# A minibinder against a PRC-barrel domain-containing protein

The target was a PRC-barrel domain-containing protein from Micrococcaceae.

Target sequence: MGSGEGTPIAYTALTKGTPVISRSGRRFGSVHRVVDDPAGNILHGIVVDTKEGHRFVGRDLILKMTTTQVQCSLSDDDVDVLPPVPRARRRFALRVPRRTAGTGL

Starting binder sequence: QSSLFENIGQEGFTELADLFFEAAERYEKEGDPEALNEAYDNFYEASLVLYAKGKGSKEMNDYIREILEFLDKLEAQ

Modelled complex:
């Protein structure tokens, strides 16, 4: 076995950007955020950044986590029905009242 | 563990979605982003709490999709 799969890790060592892989081995996204219970040290799941938006992958769907990837039990079709998550924090800017254009003053 | 979201359910989530759209309407009319930013942050965190508790639903997913579509509309302006 080569070193391409990485070394098994606890979820507390999982880093943002780690590839997330379907059951068939197809990458469908990357780790955006770990969802856990800090007081209890309990993993609930992860938020995955996919081309279709952010999706939640529950703990029961995670087969293993390593330094290089998170492998899930999802088929490629199952990825399409994952629960959506709102996009990560977005900041709306103050809209400045319009300056007078075209008046020539 | 005393956050409003610890005990959130579907009714509470719906109220947060309503607050988001109210804040979005005000932002479109008045340009003040503070209520909208706060409403979005609350909605985002509440969605994660519900998913973490295994309480996601089709209705919740539909609200999330509606809000995401609205955000895309705002960005297009």
């Amino acid at each position: 076995m080569g070193s391409g799969e990485g070394t098994p890790i606890a979820y507390t060592a999982l880093t943002k950007g780690t590839p997330v892989i379907s059951r068939s081995g197809r990458r469908f996204g990357s780790v955006h955020r770990v969802v856990d219970d800090p007081a209890g040290n309990i993993l609930h799941g992860i938020v995955v950044d996919t081309k279709e938006g952010h999706r939640f992958v529950g703990r029961d769907l995670i087969l293993k986590m390593t330094t290089t990837q998170v492998q899930c039990s999802l088929s490629d079709d199952d990825v399409d029905v994952l629960p959506p998550v709102p996009r990560a924090r977005r900041r709306f800017a103050l809209r400045v009242p319009r300056r007078t254009a075209g008046t020539g003053l | 563990q005393s956050s409003l979201f610890e005990n959130i359910g579907q009714e509470g989530f719906t109220e947060l979605a309503d607050l988001f759209f109210e804040a979005a309407e005000r932002y479109e009319k008045e340009g003040d982003p503070e209520a909208l930013n706060e409403a979005y942050d609350n909605f985002y965190e509440a969605s994660l709490v519900l998913y973490a508790k295994g309480k996601g639903s089709k209705e919740m997913n539909d609200y999330i999709r509606e809000i995401l579509e609205f955000l895309d509309k705002l960005e297009a302006q």

All structures and binding outcomes described here were predicted by computation, and none was measured in an assay.

## The binder's second helix

The first mutant, L36->Q, replaced a binder leucine that rested against the target's F92. It lost to the starting design on predicted affinity. Glutamine's contacts could not be placed reliably, but a polar amide was probably a poor substitute for hydrocarbon beside an aromatic ring.

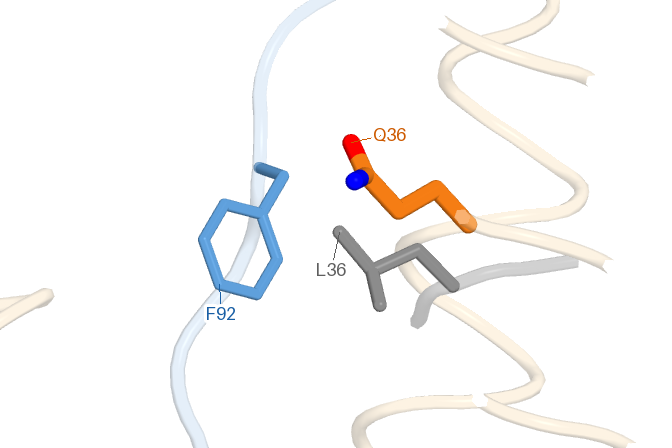
L36->Q overlaid on the earlier pose near target F92, with the old side chain gray, the new one orange and target residues blue. In every panel, a dashed line is a polar contact in that particular model; the text follows the consensus of the predictions, so the two can differ.

S47->A removed the hydroxyl from a serine lying against the target's P86. The modelled complex appeared about as stable as the original, so serine stayed. The mutant's pose was uncertain, though the tie suggested that the hydroxyl alone contributed little.

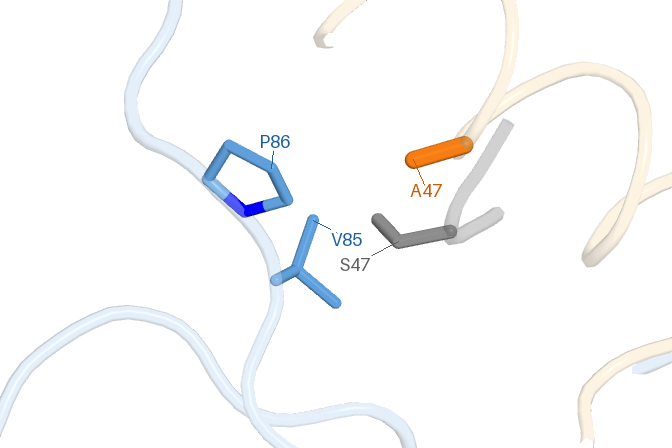
S47->A with target V85 and P86.

L48->K exchanged a leucine that touched the target's R33. Predicted binding decreased. No dependable pose emerged, but lysine would plausibly have brought a positive charge close to the arginine while sacrificing nonpolar packing.

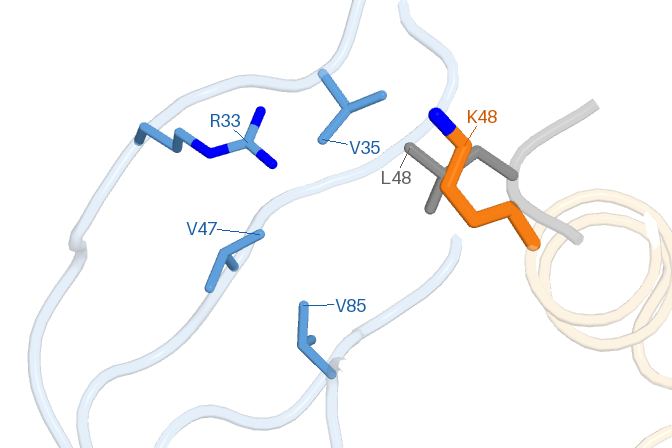
L48->K with target R33, V35, V47 and V85.

S47->D returned to the serine beside target P86. Computed binding moved downward from that of the starting design. The geometry was again unresolved; a carboxylate is costly to strip of water, and a proline ring offers nothing to compensate.

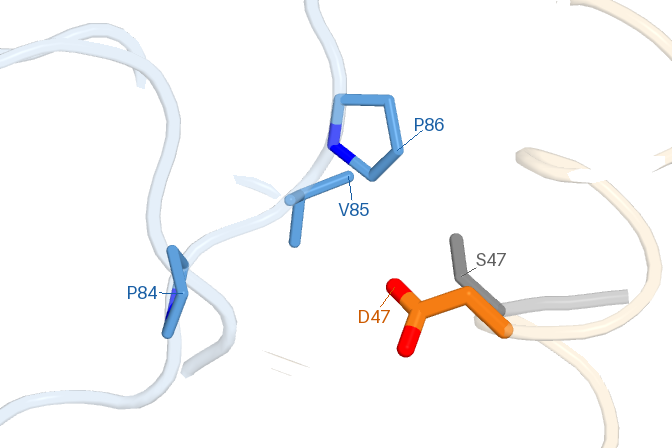
S47->D overlaid on the earlier pose near target P84, V85 and P86.

## Around the target's P84 and P86

The next mutant combined G56->S, at a binder loop glycine with no lasting target contact, and L68->I, at a third-helix leucine touching target P86. The model estimated that the pair boosted binding, and both swaps were kept. Serine remained uninvolved with the target, while isoleucine still met P86. Binder I64 gained contact with target V85, and binder S47 drew away from P86. Altered branching may have improved the fit, but neither swap could be credited alone.

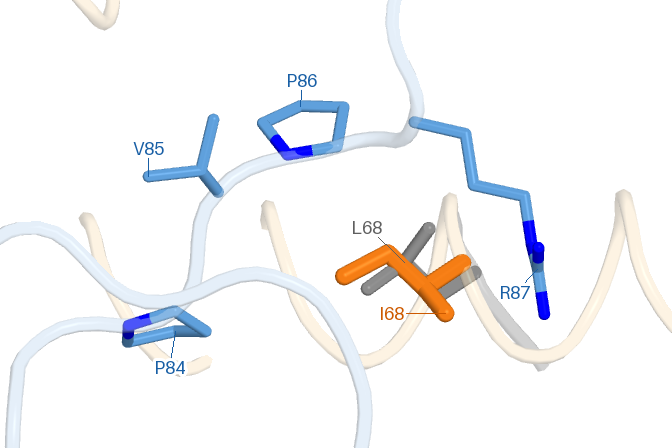
L68->I with target P84, V85, P86 and R87.

S47->T enlarged the serine, which now only grazed target P86. Against the best design so far, this mutant won on predicted affinity by a wide margin and took its place. Threonine packed against P86; binder Y40 also reached target R87, and binder N61 reached P83. The gain came although binder I64 lost V85 and P86, and binder R65 approached the like-charged target R55. Threonine's extra methyl plausibly supplied packing that serine and alanine lacked, without aspartate's charge.

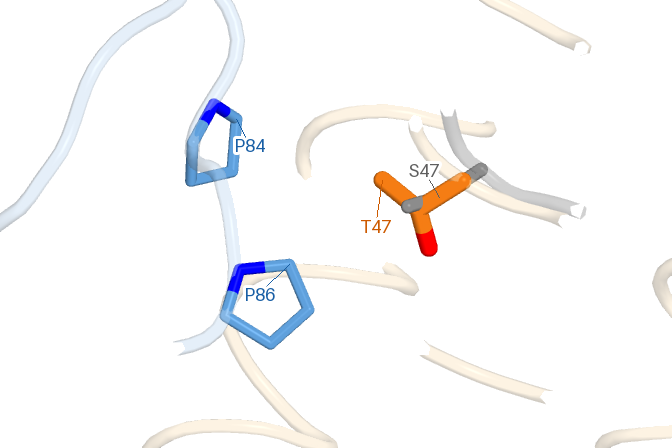
S47->T with target P84 and P86.

F43->Y and Y51->M came together in the second helix. F43 had touched target P86, while Y51 lay against F56, P83, P84 and V85 and hydrogen-bonded to the P84 backbone. The modelled complex appeared far less stable than that of the best design so far. The new tyrosine scarcely reached P86, and methionine lost both the packing and the hydrogen bond with P84. Those losses offered a likely explanation, although the blame could not be divided between the swaps.

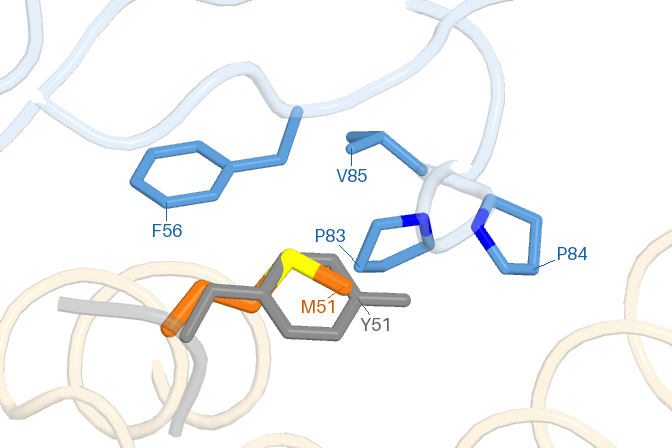
Y51->M with target F56, P83, P84 and V85.

## Along the target's arginine-rich loop

Y40->F removed the hydroxyl from a second-helix tyrosine that contacted target P86, R87 and R90 and hydrogen-bonded to the R87 backbone. Predicted binding increased, and the swap was carried forward. Phenylalanine lay against P86, A88 and R89, and binder I64 regained P86. Meanwhile, binder Y44 lost its hydrogen bond to target R33 and its contact with R87, and binder T47 lost P86. Perhaps the plain ring let the loop settle more favorably, showing that a hydrogen bond need not be a net benefit.

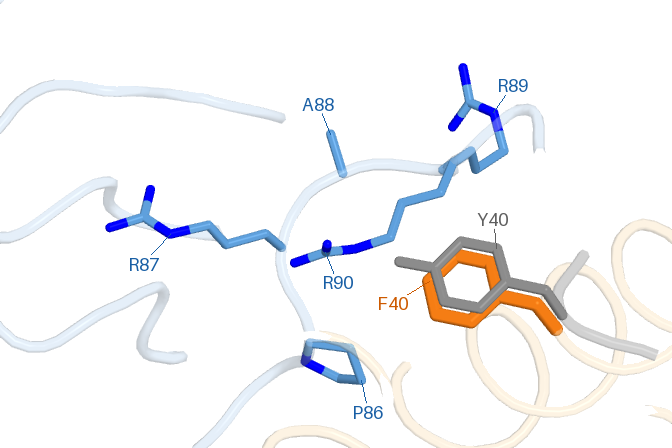
Y40->F with target P86, R87, A88, R89 and R90.

Y27->K changed a first-helix tyrosine that touched target F92, A93 and R95 and hydrogen-bonded to the A93 backbone. Computed binding showed no clear movement, and tyrosine was retained. Lysine kept only F92, and the backbone hydrogen bond between binder G31 and target R95 disappeared. The contacts did not explain the tie, though this edge of the interface may have been forgiving.

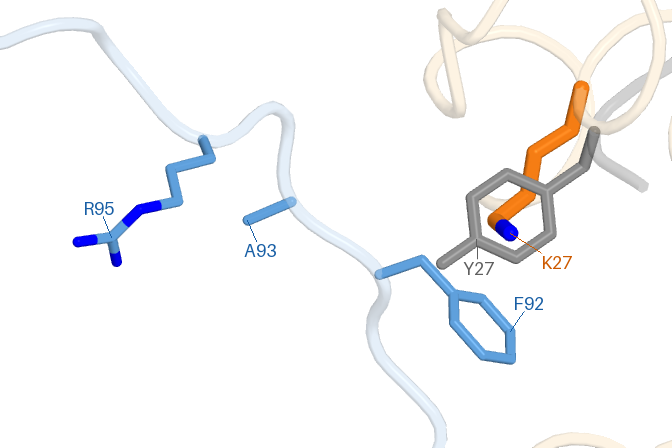
Y27->K with target F92, A93 and R95.

F40->M put a flexible chain in place of the ring resting on target P86, A88 and R89. The model estimated that this diminished binding relative to the best design so far. Methionine touched F92 instead. Binder L71, D72 and E75 engaged target R89, with D72 forming a salt bridge, while E75 lost its bridge to R90. The rearrangement apparently failed to replace the ring's broad packing surface.

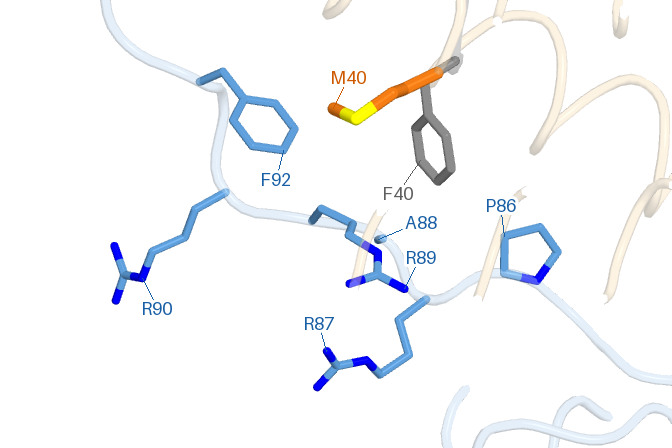
F40->M with target P86, R87, A88, R89, R90 and F92.

F40->L exchanged the same ring for a shorter, branched side chain. This mutant lost to the phenylalanine design on predicted affinity. Leucine merely brushed target R90 and F92. Together with the methionine result, this suggested that the site called for aromatic size and shape as well as hydrophobicity.

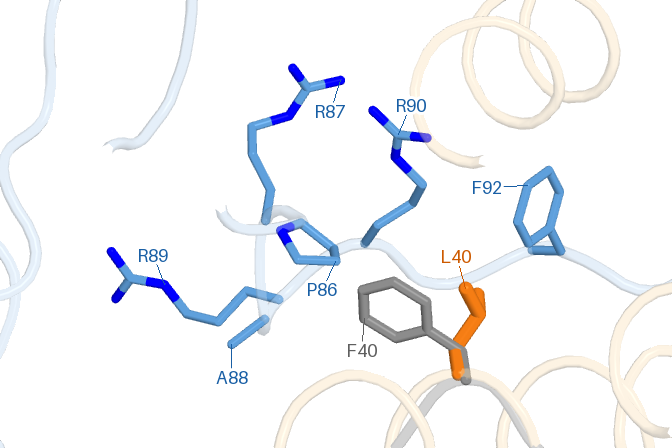
F40->L with target P86, R87, A88, R89, R90 and F92.

## The target's P83 to P86 segment and its flanks

I68->V shortened the binder isoleucine touching target P86. The modelled complex appeared less stable than that of the best design so far. Valine still met P86, so the contacts alone gave no explanation; being one carbon smaller, it may have filled the space less snugly.

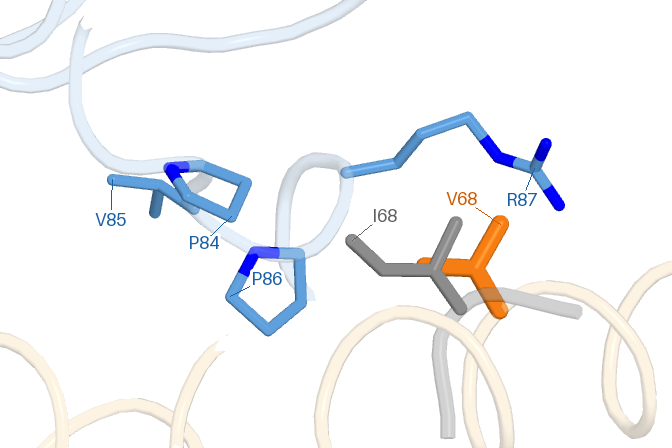
I68->V with target P84, V85, P86 and R87.

Y44->F and Y51->V changed binder tyrosines, the former touching target V85 and P86, the latter spanning F56 and P83 to V85 with its hydrogen bond to P84. Predicted binding decreased, and neither swap was kept. Phenylalanine retained only P86 and valine only F56, while binder L48 lost target R33 and V85. Thinner coverage probably outweighed gains such as a salt bridge from binder E75 to target R89, but the swaps' separate effects were unknown.

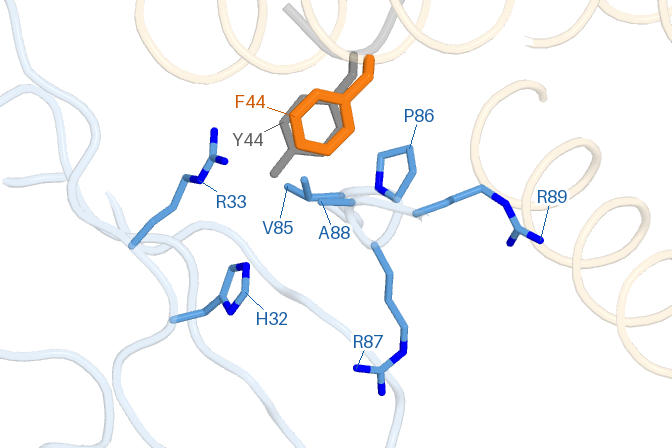
Y44->F with target H32, R33, V85, P86, R87, A88 and R89.

Y51->L revisited that tyrosine, paired with L71->F at a third-helix leucine touching target R90 and F92. Computed binding moved downward from the best design so far. The new leucine reached F56 and P83 but lost P84, V85 and the hydrogen bond, while phenylalanine met R89 and F92. Every mutant lacking Y51 had now fared worse, which pointed to its importance, although each carried a second swap.

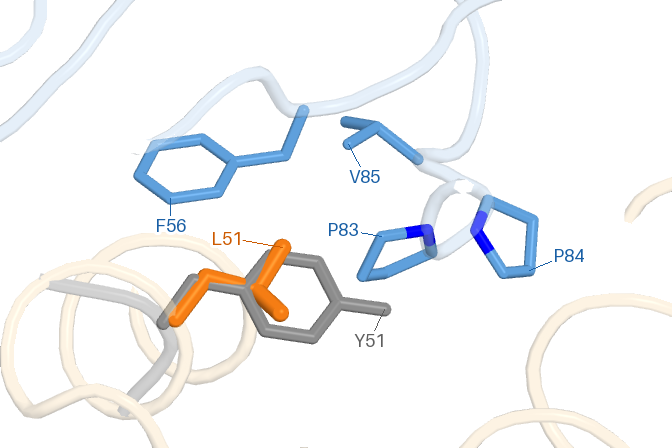
Y51->L with target F56, P83, P84 and V85.

N61->V replaced a third-helix asparagine lying against target P84. The model estimated that it boosted binding, and the mutant became the best design so far. Valine kept the P84 contact, and binder I68 extended its packing to P84 and V85. A nonpolar side chain probably suited the proline ring better than an amide did.

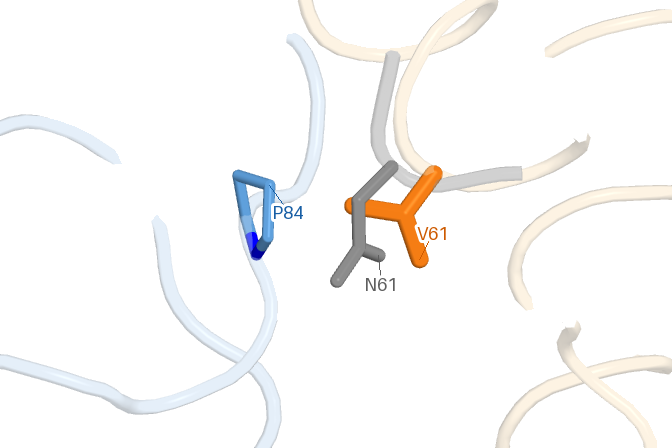
N61->V with target P84.

## The binder's N-terminal loop

E6->A removed the charge from a glutamate with no persistent target contact. The mutant tied with the best design so far on predicted affinity and was not adopted. Alanine made no stable contact either, consistent with a position outside the interface.

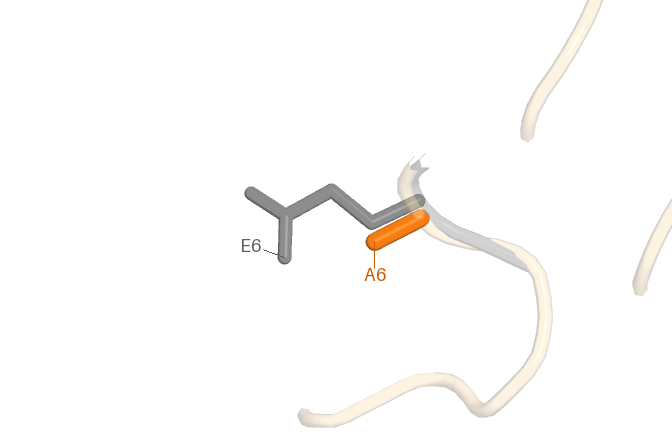
E6->A, with no target residue near enough to be drawn.

## What the target favored

The overall best design carried Y40->F, S47->T, G56->S, N61->V and L68->I. It had a confidently modelled interface and was predicted to bind far better than the starting design.

Final binder sequence: QSSLFENIGQEGFTELADLFFEAAERYEKEGDPEALNEAFDNFYEATLVLYAKGKSSKEMVDYIREIIEFLDKLEAQ

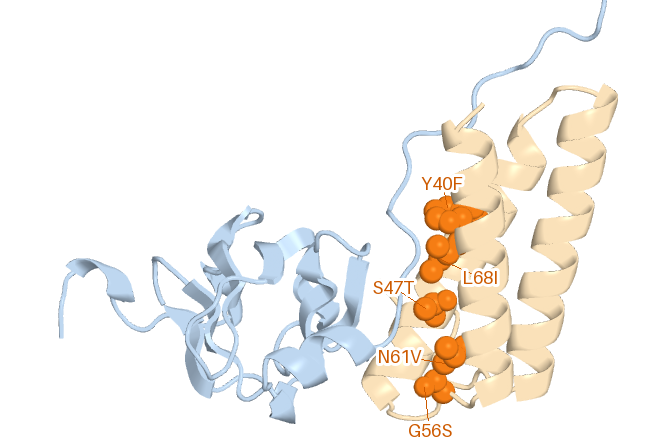
The final complex, with the target pale blue, the binder pale orange and side chains changed from the start shown as orange spheres.

The predictions favored close, largely nonpolar packing along the target's P83 to P86 segment. On the binder, this meant phenylalanine at 40, valine at 61 and isoleucine rather than valine at 68. Threonine was preferred at 47, although its direct contact with P86 did not persist. Y51, with its broad packing and backbone hydrogen bond, seemed worth preserving, as did L36 against target F92 and L48 against target R33 and nearby valines. Binder E28, D41 and E45 formed salt bridges with target R95, R91 and R33, respectively, but their value went untested.

The predictions argued against glutamine at binder position 36, aspartate at 47, lysine at 48, nonaromatic replacements at 40 and, less conclusively, any loss of the tyrosine at 51.